A phenylalanine sits exposed on a short loop between helices, with lysines, acids and a tyrosine on the helical surfaces around it. How should a binder treat such a patch? The target is a LysR family transcriptional regulator from Bacillales, one of a large family of bacterial DNA-binding proteins, and the sequence used may be a single domain of it. The binder is a nanobody, numbered sequentially along the chain shown.

Target sequence: MEIKWLKTFIIAASYENFRQASEDLFLTQPAVSKHIQRLQQELGAELFKKKGKHIALTEAGRFFLPHAQKMVRAYEEGVGNFKLWKQGYNRKLTISES

Starting nanobody sequence: QVQLQESGGGLVQAGGSLRLSCAASGSIFKELNIGWYRQAPGKLRELVAAIDTDDDAMYADSVKGRFTISRDNAKNTVYLQMNSLKAEDTAVYYCNARLVVSVRLARYWGQGTQVTVSS

A model of the two together, with the target as the first chain:
């Protein structure tokens, strides 16, 4: 599972329109569809359904959306906290060498 | 924060070529989708080309076949190769980055670089 697939899903869900999501993300529409398809394959469920000219979340999509948001936030916090820890660790090494 | 710095603009004869560069600061370059907009005097800013983190590119119809966007992750830089330039390509070209932060889309702009195509 890739964080970029989750990010694409979150943005696509907010617009309910793959064309608008692709334009704002700087992705082609096939790339948006590919990210969503790979995410759906991983979960074993469809997250969107066709609704006229637009798309809408399925029941599975509505259920998963808050979980996708949590996963993205946890990823960002983990990476960010690790960078801060690494900065402090590198400062300790520099001070001890002097 | 992401800072974007464009370079490579200038004056060129019609039919000529230029290569624009967009250098991104910060450690998150490989998470950015990056595009080029242009704005001619008195016109609306328009998307010219964009490239995602998988190197999939998109182009405005007016530049397809003449412009190529590419990404060099080692240099944290996106390039726009502009060939067969026309007078109507004259504009300020802006680099723009898109990043999903938590649940929203963040946008970052460079300062712009002037491209002038003389006939």

Every structure and every outcome below is computed, not measured at the bench, so statements about binding are predictions rather than experimental findings.

The phenylalanine is the target's Phe26. In the starting model, the binder surrounds it with Asn33 (CDR1), Tyr37 and Leu47 (framework), Ala50 and Met58 (CDR2), and Asn96 and Arg98 (CDR3). Charged pairs lie around this core: binder Glu31 with target Lys7, Asp54 with Lys4, Asp56 with Lys34, and Arg107 with Asp24. This design is the first incumbent, and each round mutates whichever design is the incumbent at the time.

What happens with Ile34→Gln/Asp56→Glu/Arg98→Gly? In the incumbent, CDR1 Ile34 only grazes the target's Phe26, CDR2 Asp56 forms a salt bridge with Lys34, and CDR3 Arg98 packs on Phe26 while its side chain hydrogen-bonds to the backbone of Asp24. The triple mutant ranks far worse, and the incumbent stays. The model finds no reliable placement for it, so there are no new contacts to read. Glycine has no side chain to replace arginine's contacts, which may contribute, but the three mutations are not separated.

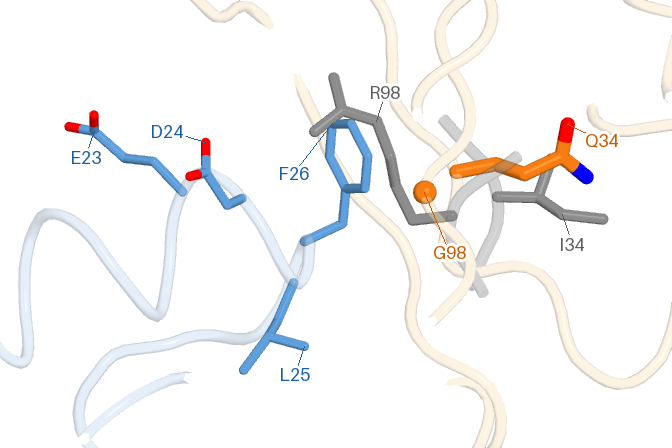
Binder mutations Arg98→Gly and Ile34→Gln near target residues Glu23, Asp24, Leu25 and Phe26, with old side chains gray, new ones orange and the target blue. Only one of the repeated predictions is pictured each time, with dashes for its possible hydrogen bonds; the text goes by what most predictions agree on, which may be fewer bonds.

Consider Val101→Ile/Ser102→Asp/Arg107→Lys, all in CDR3. Val101 lightly touches the target's Glu76, Ser102 hydrogen-bonds to Glu76 through both backbone and side chain, and Arg107 pairs with Asp24. Does the set help? The modelled interaction gets far weaker, and the incumbent is kept. Again no dependable pose emerges. Aspartate at 102 would put a negative charge beside the target's Glu76, a plausible source of repulsion, though the round cannot single it out.

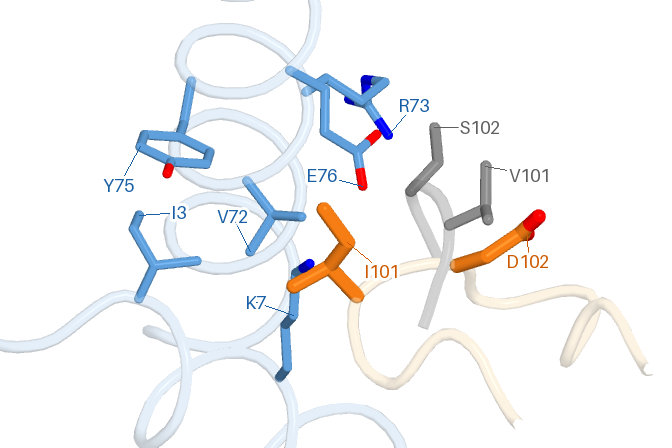
Binder mutations Ser102→Asp and Val101→Ile near target residues Lys7, Arg73, Tyr75 and Glu76, with the variant laid onto the earlier design's pose.

Now a single mutation: Val100→Leu. This CDR3 valine packs on the target's Lys7 and Ile11, and its backbone hydrogen-bonds to Lys7. Can a slightly larger hydrophobic residue take its place? The variant ranks worse, so valine remains. The model no longer commits to a binding arrangement. Leucine is just as greasy, so its extra size may be what fits poorly here.

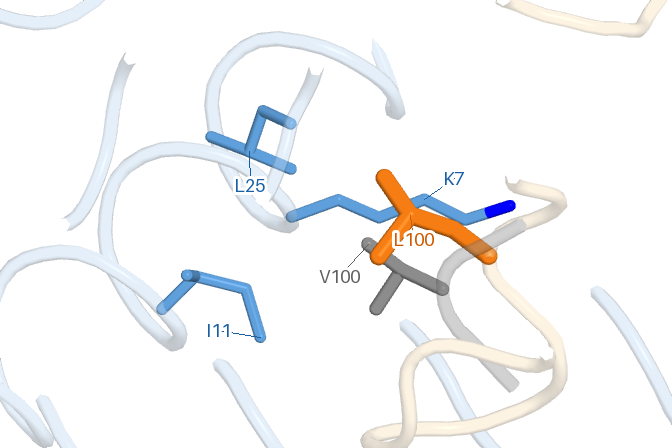
Binder mutation Val100→Leu near target residues Lys7, Ile11 and Leu25.

What of Glu31→Met/Met58→Ile/Leu105→Trp? Glu31 in CDR1 holds the target's Lys7 by a salt bridge, Met58 in CDR2 packs on Phe26 and Leu27, and Leu105 in CDR3 packs on Asp24. This combination ranks far worse and is dropped. No trustworthy pose survives. Methionine carries no charge to pair with Lys7, a likely cost, but the other two mutations may share the blame.

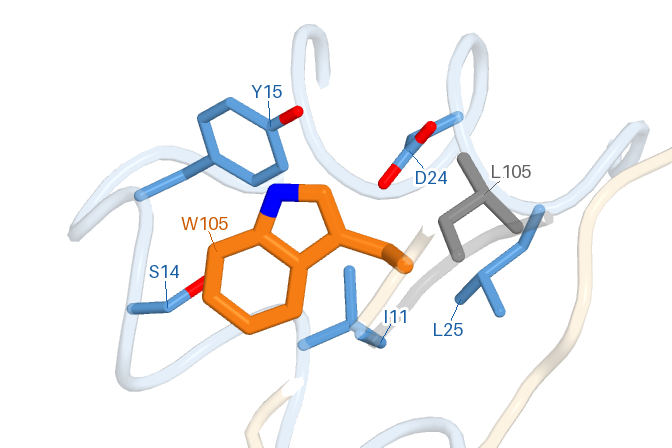
Binder mutation Leu105→Trp near target residues Ile11, Ser14, Tyr15, Asp24 and Leu25.

Ser102 returns alone as Ser102→Gly. The serine reaches the target's Glu76 with both a backbone and a side-chain hydrogen bond, and glycine can keep only the first. Is that a loss? The modelled interaction gets stronger, and Gly102 joins the incumbent. The backbone hydrogen bond to Glu76 persists and the side-chain one is gone. The listed contacts show a loss and no gain, so they do not explain the improvement.

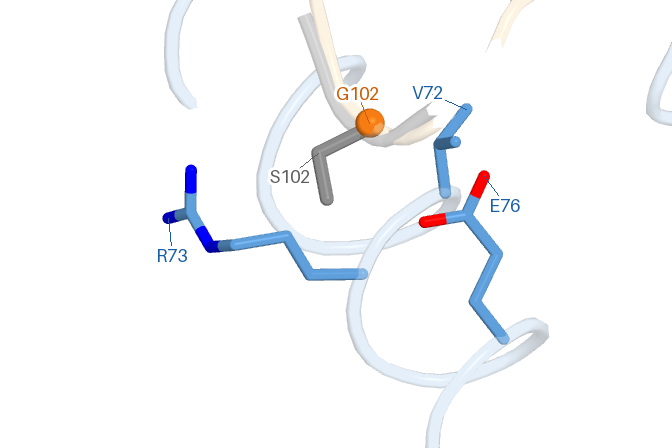
Binder mutation Ser102→Gly near target residues Val72, Arg73 and Glu76.

Would an acid at position 100 exploit the target's Lys7? Val100→Asp tests it, replacing the valine that packs on Lys7 and Ile11. The answer is a much weaker modelled interaction, and Val100 stays. The pose becomes uncertain. A charged side chain is a poor match for Ile11, which probably outweighs any attraction to the lysine.

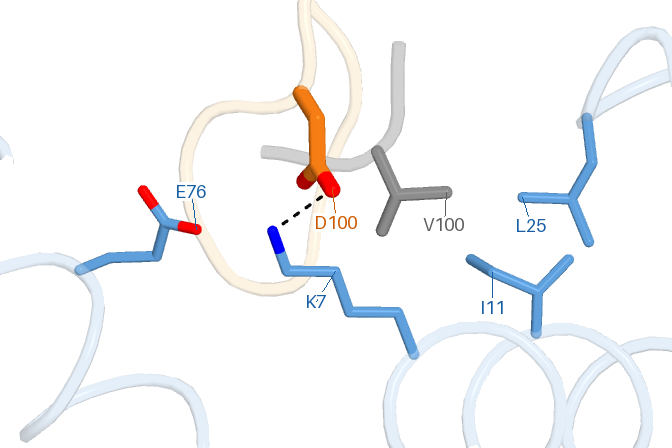
Binder mutation Val100→Asp near target residues Lys7, Ile11, Leu25 and Glu76.

Next comes Asn33→Ser/Arg104→Leu/Leu105→Phe. The side chain of Asn33 hydrogen-bonds to the backbone of the target's Leu25 and packs on Phe26; Arg104, in CDR3, scarcely meets Ile11; Leu105 packs on Asp24. How does the trio fare? Far worse than the incumbent, which is retained. The model cannot place it with confidence. Serine is shorter than asparagine and may not reach as well, but the cause could lie with any of the three.

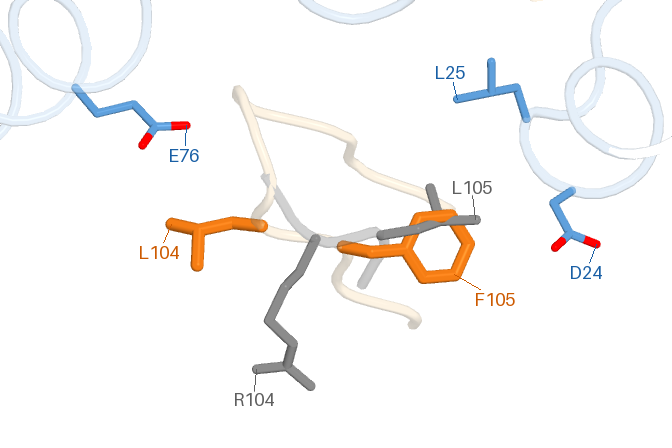
Binder mutations Leu105→Phe and Arg104→Leu near target residues Asp24, Leu25 and Glu76, with the variant laid onto the earlier design's pose.

Does Val101→Ile matter by itself? The valine makes only light contact with the target's Glu76. The variant ranks about level with the incumbent, which keeps its valine. Isoleucine touches Glu76 just as lightly, in keeping with so small a change between two hydrophobic residues.

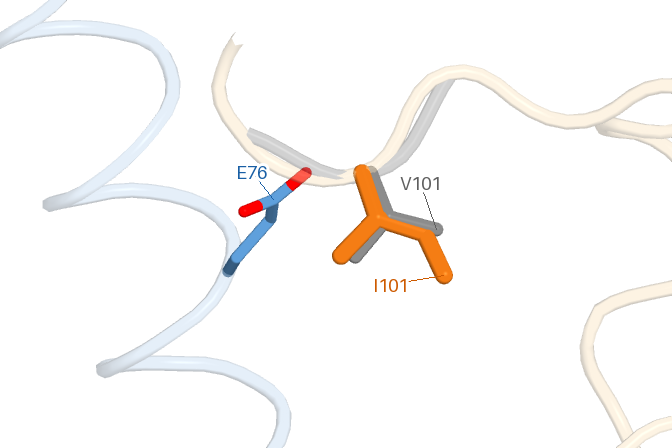
Binder mutation Val101→Ile near target residue Glu76.

Take Glu31→Tyr. In the current incumbent, Glu31 forms a salt bridge with the target's Lys7 and a hydrogen bond with Tyr75. Could an aromatic ring do as well? It ranks worse, and Glu31 is kept. The new tyrosine merely brushes Tyr75 and has no listed contact with Lys7. The missing negative charge is the likely reason.

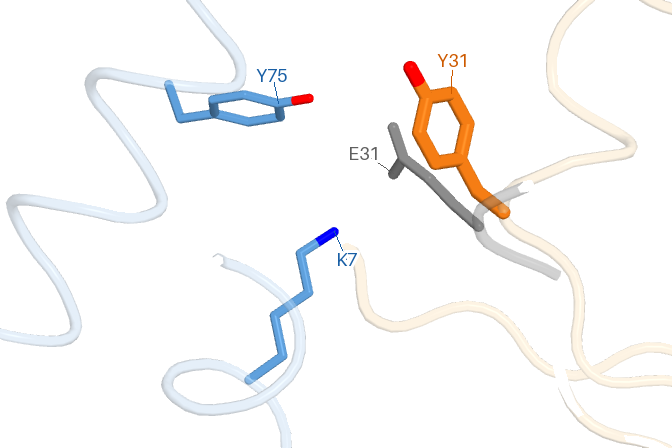
Binder mutation Glu31→Tyr near target residues Lys7 and Tyr75.

And if the other acid facing a lysine is removed? Asp54→Gly, in CDR2, takes away the partner of the target's Lys4. The modelled interaction gets far weaker, and Asp54 stays. Glycine makes no lasting contact with the target. Since this mutation stands alone, the drop can be assigned to it, and the lost salt bridge is the probable cause.

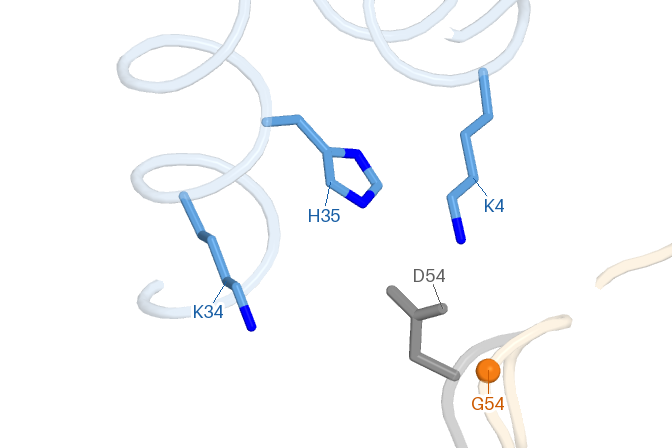
Binder mutation Asp54→Gly near target residues Lys4, Lys34 and His35.

Then Ile28→Thr/Gly102→Ser/Arg104→Leu. Ile28, in CDR1, lightly touches the target's Lys83, Gly102 holds Glu76 through its backbone, and Arg104 hardly meets Ile11. Does restoring the serine, in this company, pay? The variant ranks worse, and the incumbent is unchanged. Ser102 does regain its side-chain hydrogen bond to Glu76, but Thr28 and Leu104 hold nothing steadily, and binder Ser27 loses its hydrogen bond to Lys83. One recovered hydrogen bond evidently does not compensate, though the round cannot say which mutation costs most.

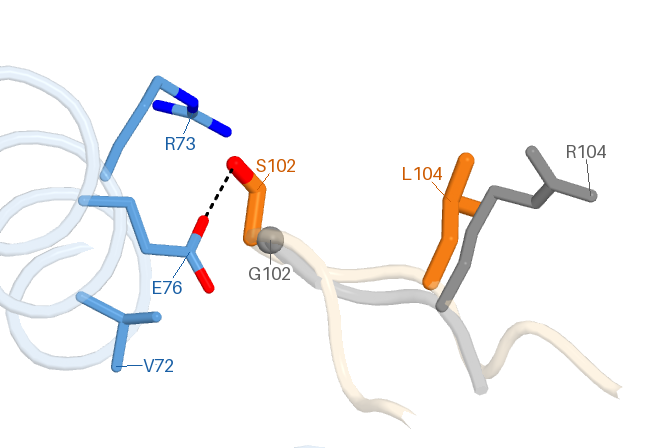
Binder mutations Gly102→Ser and Arg104→Leu near target residues Val72, Arg73 and Glu76.

What does Asn33→Leu/Val103→Ala/Leu105→Pro do? Asn33 bonds to the backbone of the target's Leu25 and packs on Phe26, Val103 (CDR3) packs on Ile10 and Gln69, and Leu105 packs on Asp24. The set ranks far worse and is rejected. No firm pose remains. Leucine's side chain cannot hydrogen-bond to Leu25 as asparagine's does, a reasonable suspect among three.

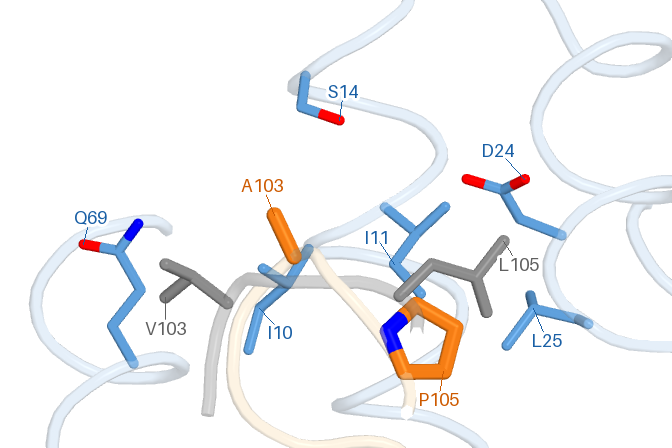
Binder mutations Val103→Ala and Leu105→Pro near target residues Ile10, Ile11, Asp24, Leu25 and Gln69.

Is Ile34→Val noticeable? Ile34 only skims the target's Phe26. The two designs rank about the same, so the incumbent carries on with isoleucine. Valine skims Phe26 in the same way, and a slightly smaller hydrophobic side chain seems to make little difference.

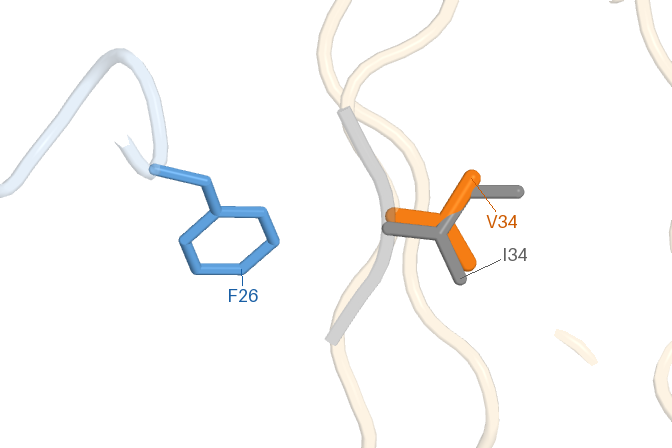
Binder mutation Ile34→Val near target residue Phe26.

Ser27→Glu/Val101→His/Gly102→Phe offers more contact on paper. Ser27, in CDR1, hydrogen-bonds to the target's Lys83, Val101 grazes Glu76, and Gly102 bonds to Glu76 through its backbone. Do the additions help? The modelled interaction gets weaker, and none is adopted. Glu27 gains a salt bridge with Lys83, and Phe102 packs on Arg73, Glu76 and Glu77, but the backbone hydrogen bond at 102 disappears. A bulky aromatic among charged residues may be a poor trade, though the mutations are not separated.

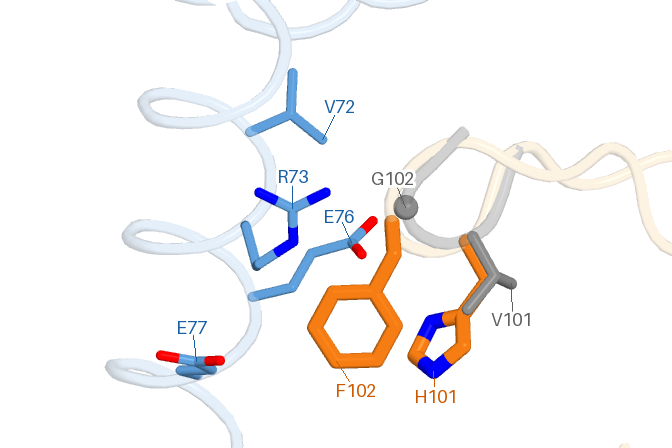
Binder mutations Gly102→Phe and Val101→His near target residues Val72, Arg73, Glu76 and Glu77.

What about Val101→Ile/Val103→Ala/Arg107→Lys? Val101 lightly touches the target's Glu76, Val103 packs on Ile10 and Gln69, and Arg107 pairs with Asp24. This variant ranks better, and all three mutations enter the incumbent. Ala103 keeps Gln69 but drops Ile10, Ile101 still grazes Glu76, and Lys107 preserves the salt bridge, as its positive charge allows. Binder Arg98 also gains a salt bridge with Asp24, which may help; the credit stays shared.

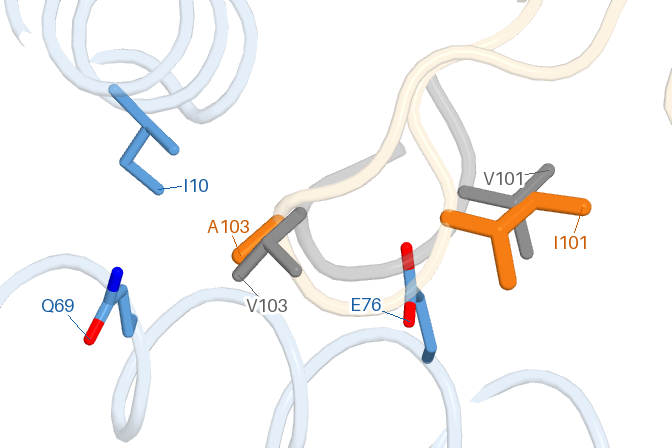
Binder mutations Val103→Ala and Val101→Ile near target residues Ile10, Gln69 and Glu76.

Finally, what follows from Ser27→Trp/Lys30→Glu/Asn96→Ser? Ser27 hydrogen-bonds to the target's Lys83, Lys30 (CDR1) has no steady contact, and Asn96 packs on Phe26. The modelled interaction gets stronger again, and the trio is carried forward. Trp27 only lightly meets Val79 and Lys83, Glu30 still touches nothing steadily, and Ser96 keeps packing on Phe26. Elsewhere, binder Glu31 hydrogen-bonds to Tyr75, and Arg98 packs on Asp24 and Leu25. Those gains may matter more than the new side chains' own contacts, but no single mutation can claim them.

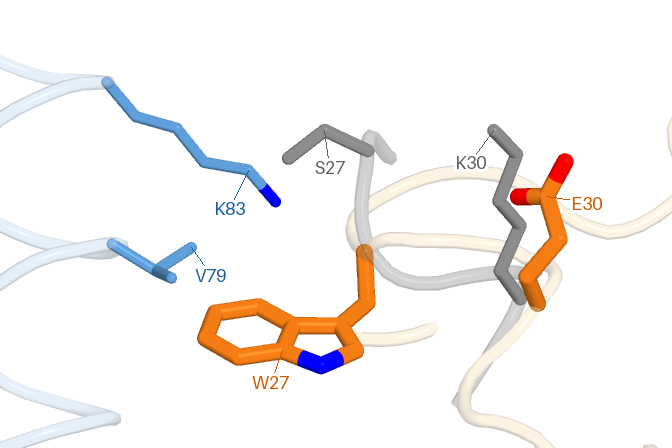
Binder mutations Ser27→Trp and Lys30→Glu near target residues Val79 and Lys83.

That last variant is the overall best, ranking far better than the starting design, with a confidently predicted interface. Relative to the start it carries Ser27→Trp/Lys30→Glu/Asn96→Ser/Val101→Ile/Ser102→Gly/Val103→Ala/Arg107→Lys.

Final nanobody sequence: QVQLQESGGGLVQAGGSLRLSCAASGWIFEELNIGWYRQAPGKLRELVAAIDTDDDAMYADSVKGRFTISRDNAKNTVYLQMNSLKAEDTAVYYCSARLVIGARLAKYWGQGTQVTVSS

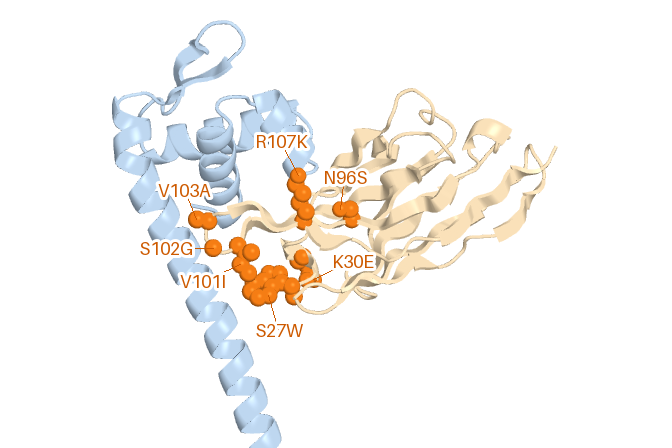
The whole final complex, with the target pale blue, the binder pale orange and the side chains that differ from the start shown as orange spheres.

What, then, does this target want from a binder? The predictions favor a close surround for the target's Phe26, built from Tyr37, Leu47, Ala50, Met58, Arg98 and a small polar residue at 96. Asn33 adds a side-chain hydrogen bond to Leu25's backbone; serine and leucine there appear only in combinations that fail badly. Acids belong at 31 and 54, facing Lys7 and Lys4, and single mutations support both. Position 100 favors valine over leucine or, more strongly, aspartate. At 102, glycine beats serine in a direct comparison, while aspartate and phenylalanine appear only in losing groups. A basic residue at 107 suits Asp24, and lysine is acceptable there. Leucine at 105 is the safer choice, since tryptophan, phenylalanine and proline all come in groups that rank far worse, though none is tested alone. Positions 34 and 101 tolerate swaps between isoleucine and valine. The thing to avoid is trading a well-placed charge or a snug hydrophobic fit for bulk, and counting contacts as if each new one must help.